Student: How can a nanobody grip a site where a small hydrophobic patch and exposed backbone lie among charged side chains? The target is a tellurite resistance TerB family protein from an unclassified Cyanobium.

Target sequence: MTPAEAFAAIPLAAVCCDSNFGREEAHSLKEQLVRRSPYRSMTPLAFGERIEGLLHLFRRDHWQELIRQAIPVFTSTQQELAYGLAVQLVLCDREVKPAEATFLTPLGNELSLPPGRTAQIQEVLALLQRDVLIGETVA

Starting nanobody: QVQLQESGGGLVQAGGSLRLSCVASGRIDDDFNVVWFRQAPGKERKFVAAIGDAGISYAESVKGRFTISRDNAKNTVHLQMNSLKPEDTAVYYCHSPEQYSDNSYWGKGTQVTVSS

Tutor: The structures, and whether each substitution helps or harms binding, are computed rather than measured. Numbering runs sequentially along each chain, following no antibody scheme. Residues belong to the nanobody unless I assign them to the target.

Student: Is the Gly55Phe variant predicted to bind less well than the starting design?

Tutor: Yes, much weaker binding is predicted. Gly55 in CDR2 only grazes target Pro72, and the variant has no reliable bound model. The loop may need glycine's small size or backbone freedom.

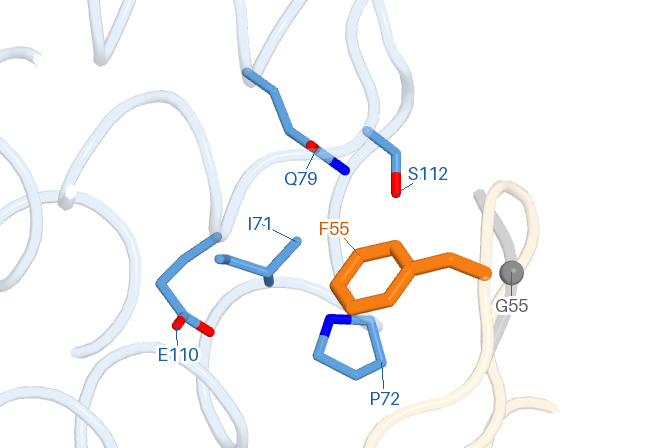
Gly55Phe near target Ile71, Pro72 and Ser112, with the old side chain gray, the new one orange and target residues blue. Each close-up shows one of several predicted models, with close polar atoms joined by dashes; the description keeps to bonds found in a majority of the models.

Student: Predict the consequence of Gly55Ser/Asp102Ala/Asn103Ser for target engagement.

Tutor: Probably far weaker engagement, with no dependable placement. In CDR3, Asn103 merely brushes target Pro3, but Asp102 hydrogen-bonds to the target's Thr2 and Ala4 backbone and forms a salt bridge with its Arg50. Alanine lacks that carboxylate, though losing Gly55 could also explain the result.

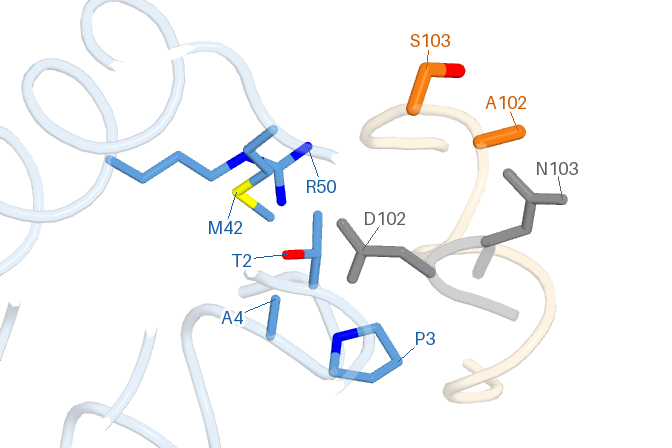
Asp102Ala/Asn103Ser beside target Thr2, Pro3, Ala4 and Arg50.

Student: How does Ala54Pro compare with the running best in predicted affinity?

Tutor: It falls short. Ala54 in CDR2 rests against target Pro72, and their backbones share a hydrogen bond. The new contacts are uncertain, but proline has no amide hydrogen and would plausibly break that bond.

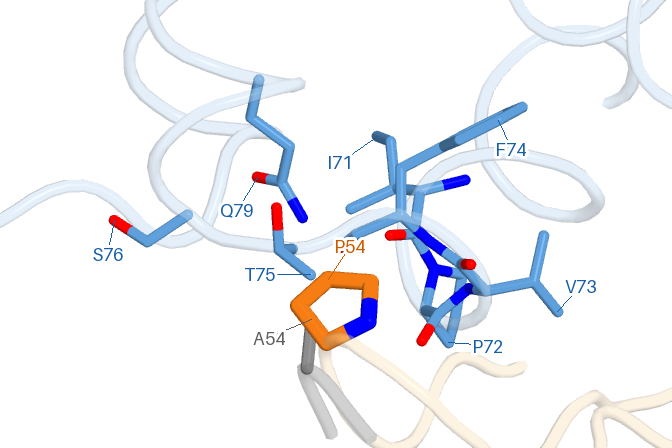
Ala54Pro beside target Pro72, Val73 and Thr75.

Student: How should Gly55Pro/Ser57Asp/Tyr58Lys be ranked against the running best?

Tutor: Far below it, by prediction. In CDR2, Ser57 lies against target Arg68 and Pro72 and hydrogen-bonds to that arginine's backbone, while Tyr58 makes only glancing contact. No convincing complex emerges, and replacing flexible Gly55 with proline is one possible cause.

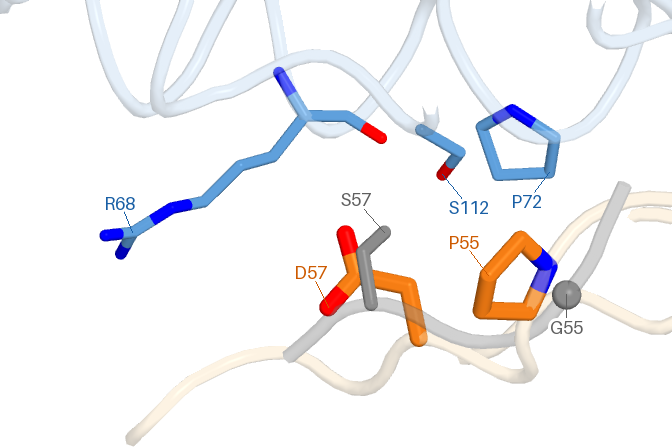
Ser57Asp/Gly55Pro near target Arg68, Pro72 and Ser112.

Student: Is Val35Glu/Ile51Val/Gly55Arg expected to bind less well?

Tutor: Yes, far weaker binding is expected. Val35 in CDR1 and Ile51 in CDR2 both skim target Val73, and the variant cannot be placed reliably. A charge near this greasy patch may be costly, but Gly55 is again replaced too.

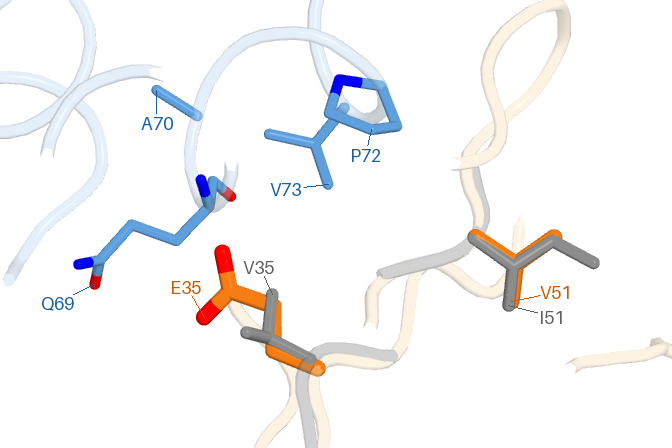
Val35Glu/Ile51Val near target Gln69, Pro72 and Val73.

Student: Predict what Ile28Thr does to engagement.

Tutor: Probably stronger engagement, so this design becomes the running best. Neither residue at this CDR1 position keeps hold of the target, so contacts do not explain the gain.

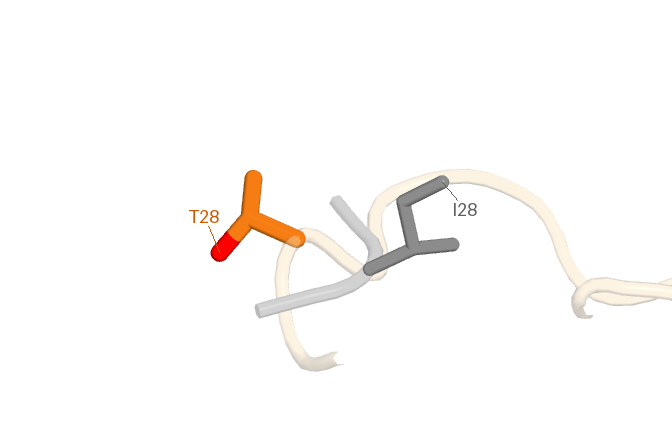
Ile28Thr, with no target residue close enough to draw.

Student: How does Asn33Pro/Asp53Pro/Ser57Trp compare in predicted affinity?

Tutor: It is predicted to outperform the running best by far, and all three substitutions carry forward. Pro33 in CDR1 retains the contact with target Val73. In CDR2, position 53 trades a backbone hydrogen bond with target Pro72 for packing against target Thr75. Trp57 gives up serine's hydrogen bond but covers the target's Ile71 as well as its Arg68 and Pro72.

Elsewhere, Val35 now meets target Pro72 as Ala54 leaves it. Tyr58 gains a backbone hydrogen bond to target Arg68, Glu60 loses one to target Glu65, and Lys46 escapes the like charge of target Arg60. Broader nonpolar contact and stiffer loops may both help, but no single substitution can take the credit.

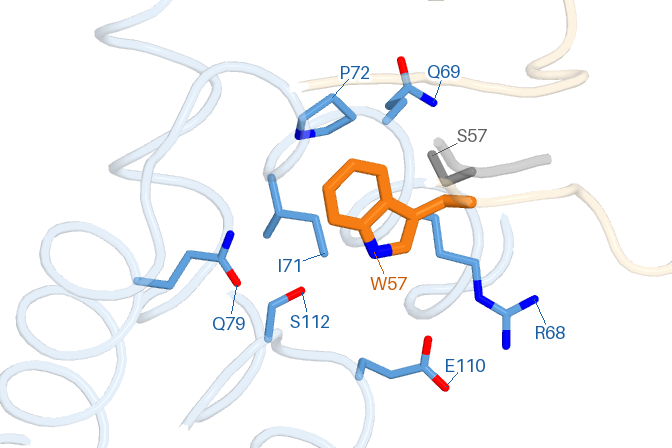
Ser57Trp among target Arg68, Ile71, Pro72 and Ser112.

Student: Where should Ala50Trp/Tyr58Ser/Asp102Trp rank?

Tutor: Far below the running best in predicted binding, without a trustworthy complex. Ala50 in CDR2 sits against target Pro72, where tryptophan may not fit. Trp102 cannot form the salt bridge to target Arg50, and replacing Tyr58 might disturb its backbone bond to target Arg68.

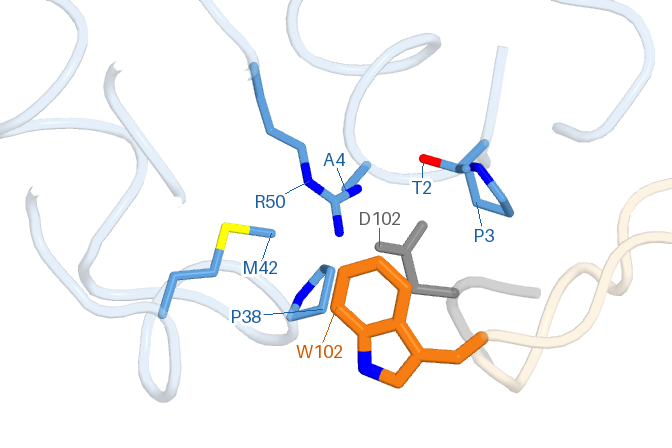
Asp102Trp near target Thr2, Ala4, Pro38 and Arg50.

Student: Is weaker binding predicted for Val35Gly/Ser101Thr/Ser104Glu?

Tutor: No, better binding is predicted, and this becomes the running best. Gly35 loses valine's contact with target Pro72, and Thr101 in CDR3 makes no lasting contact. Where Ser104 hardly reached the target, Glu104 lies against target Met1 and hydrogen-bonds to its backbone, despite the nearby negative charge of target Glu5.

Trp57 also gains contact with target Ser112 and a hydrogen bond to the backbone of target Glu110. Gln99 meets target Pro3, while Asp102 leaves target Pro38. The added contacts may outweigh the losses, but the gain belongs to the whole set.

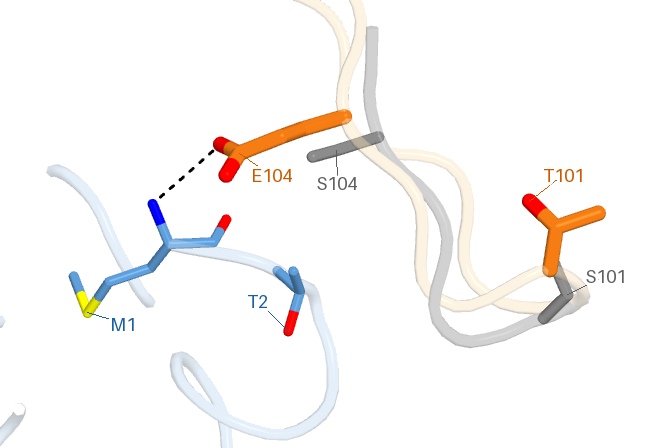
Ser104Glu/Ser101Thr near target Met1 and Thr2.

Student: Predict the consequence of Pro53Ser.

Tutor: Probably much weaker engagement. Pro53 nestles against target Val73 and Thr75, whereas the serine variant finds no clear binding position. The ring may supply both nonpolar surface and a loop shape that this design depends on.

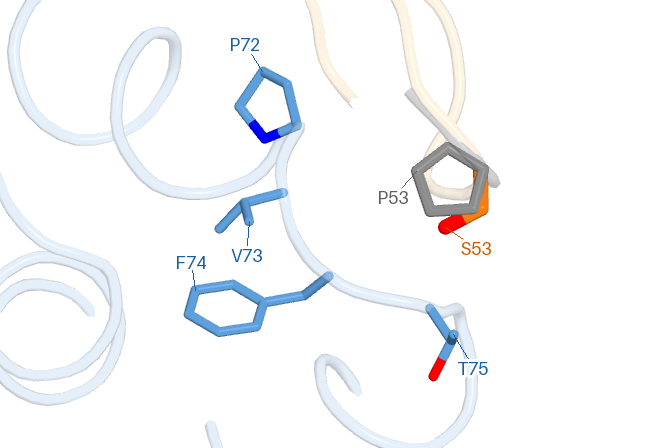
Pro53Ser beside target Val73 and Thr75.

Student: How does Gly52Ala/Asp102Glu/Glu104Arg compare with the running best?

Tutor: Its predicted affinity falls far short, and its contacts are unresolved. Gly52 in CDR2 grazes target Pro72 and may have little spare room. Glu102 keeps the charge but may overreach aspartate's hydrogen-bond partners, while Arg104 reverses the charge beside target Met1. These effects cannot be separated.

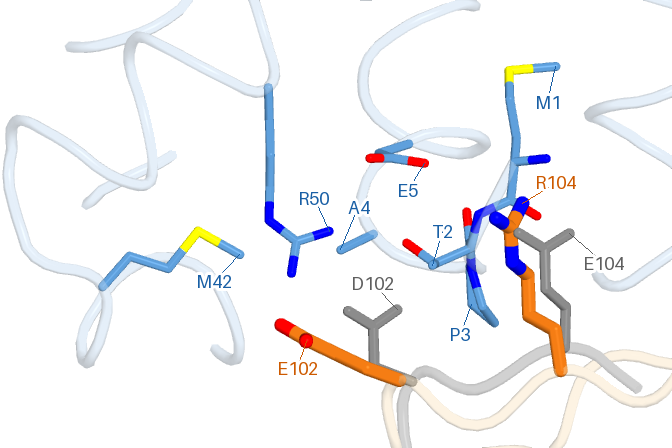
Asp102Glu/Glu104Arg near target Met1, Thr2, Glu5 and Arg50.

Student: How should Gly52Leu/Ala54Tyr/Ala59Asp be ranked?

Tutor: Far below the running best, with no credible complex predicted. Ala54 now touches target Thr75 and makes a backbone hydrogen bond to target Ser112, while Ala59 only skirts target Arg68. Bulk at 52 and 54 may push CDR2 out of place.

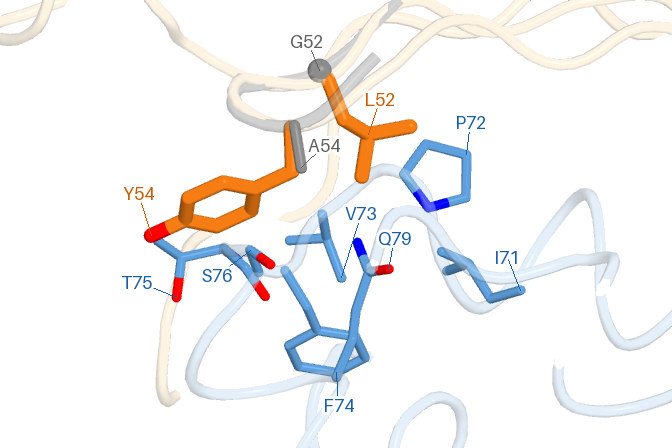
Ala54Tyr/Gly52Leu near target Pro72, Val73 and Thr75.

Student: Would Pro33Asn/Pro53Ser/Gln99Asp be expected to bind less well?

Tutor: Yes, much weaker binding is expected, with no settled arrangement. Gln99 in CDR3 contacts the target's Pro3, Val73 and Phe74, hydrogen-bonding to its Gln78 and Val73 backbone. Aspartate may be too short for this. However, both prolines against target Val73 also go, and Pro53Ser alone is already very damaging.

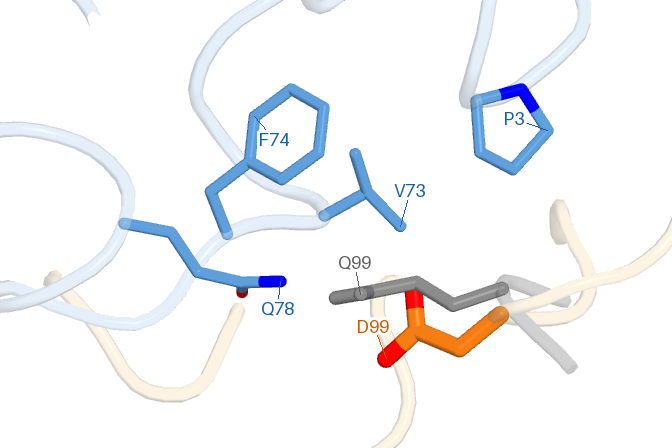
Gln99Asp among target Pro3, Val73, Phe74 and Gln78.

Student: Predict the effect of Pro33Tyr/Trp57Val/Tyr58Glu on engagement.

Tutor: Probably far weaker engagement. Tyr33 keeps the contact with target Val73 and adds target Pro72 and a hydrogen bond to the backbone of target Gln69. But Val57 loses the target's Ile71, Glu110 and Ser112, and backbone bonds vanish from position 58 to target Arg68 and from Ala54 to target Ser112. The CDR2 losses seem to outweigh gains elsewhere.

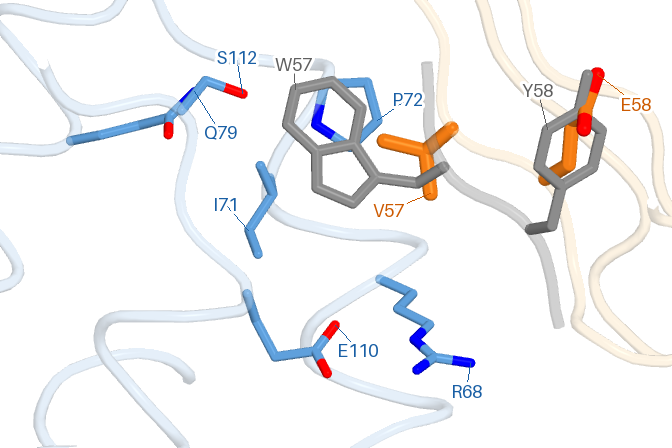
Trp57Val/Tyr58Glu near target Arg68, Ile71, Glu110 and Ser112.

Student: How does Asp102Gly compare in computed affinity?

Tutor: It is predicted to fall far short of the running best, and no reliable complex forms. Glycine removes the carboxylate that sits among target Thr2, Ala4 and Arg50. Since this substitution comes alone, it suggests that Asp102 is an anchor, consistent with the designs carrying alanine, tryptophan or glutamate there.

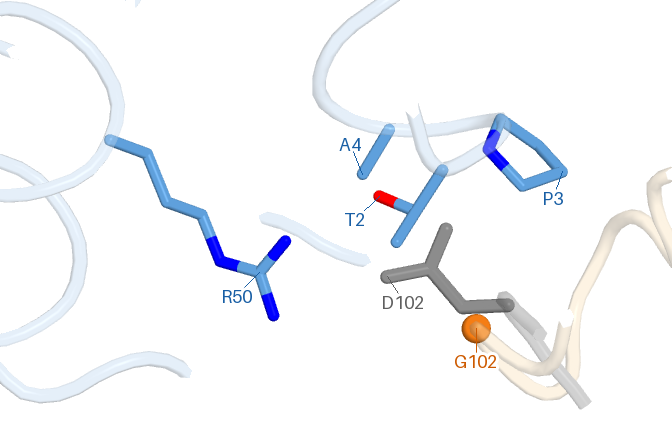
Asp102Gly beside target Thr2, Ala4 and Arg50.

Student: Which design is best overall?

Tutor: The one carrying Ile28Thr/Asn33Pro/Val35Gly/Asp53Pro/Ser57Trp/Ser101Thr/Ser104Glu. It is predicted to bind far better than the start, with a confidently modelled interface.

Its sequence: QVQLQESGGGLVQAGGSLRLSCVASGRTDDDFPVGWFRQAPGKERKFVAAIGPAGIWYAESVKGRFTISRDNAKNTVHLQMNSLKPEDTAVYYCHSPEQYTDNEYWGKGTQVTVSS

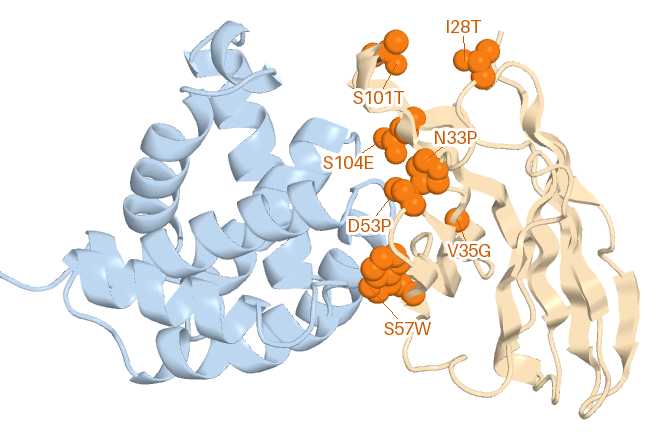
The whole final complex, with the target pale blue, the nanobody pale orange and side chains that differ from the start as orange spheres.

Student: What does this target want from a binder?

Tutor: The predictions favor close nonpolar cover of the target's Ile71 to Thr75 stretch: prolines at 33 and 53, small alanines at 50 and 54, and a broad, hydrogen-bonding tryptophan at 57. In CDR3 they favor polar side chains, with Asp102 bridging the target's N-terminal segment and Arg50, supported by Gln99 and Glu104.

The framework, though never varied, adds aromatic packing from Phe37 and Phe47 around target Gln69. Its Glu44, Lys46 and Glu60 form salt bridges with target Arg60, Asp61 and Arg68, respectively.

Single substitutions argue most directly for keeping Pro53, Gly55 and Asp102, choosing threonine at 28, and avoiding proline at 54. Less certainly, since these changes come in groups, the predictions disfavor bulk at 50 or 52 and a smaller side chain at 57.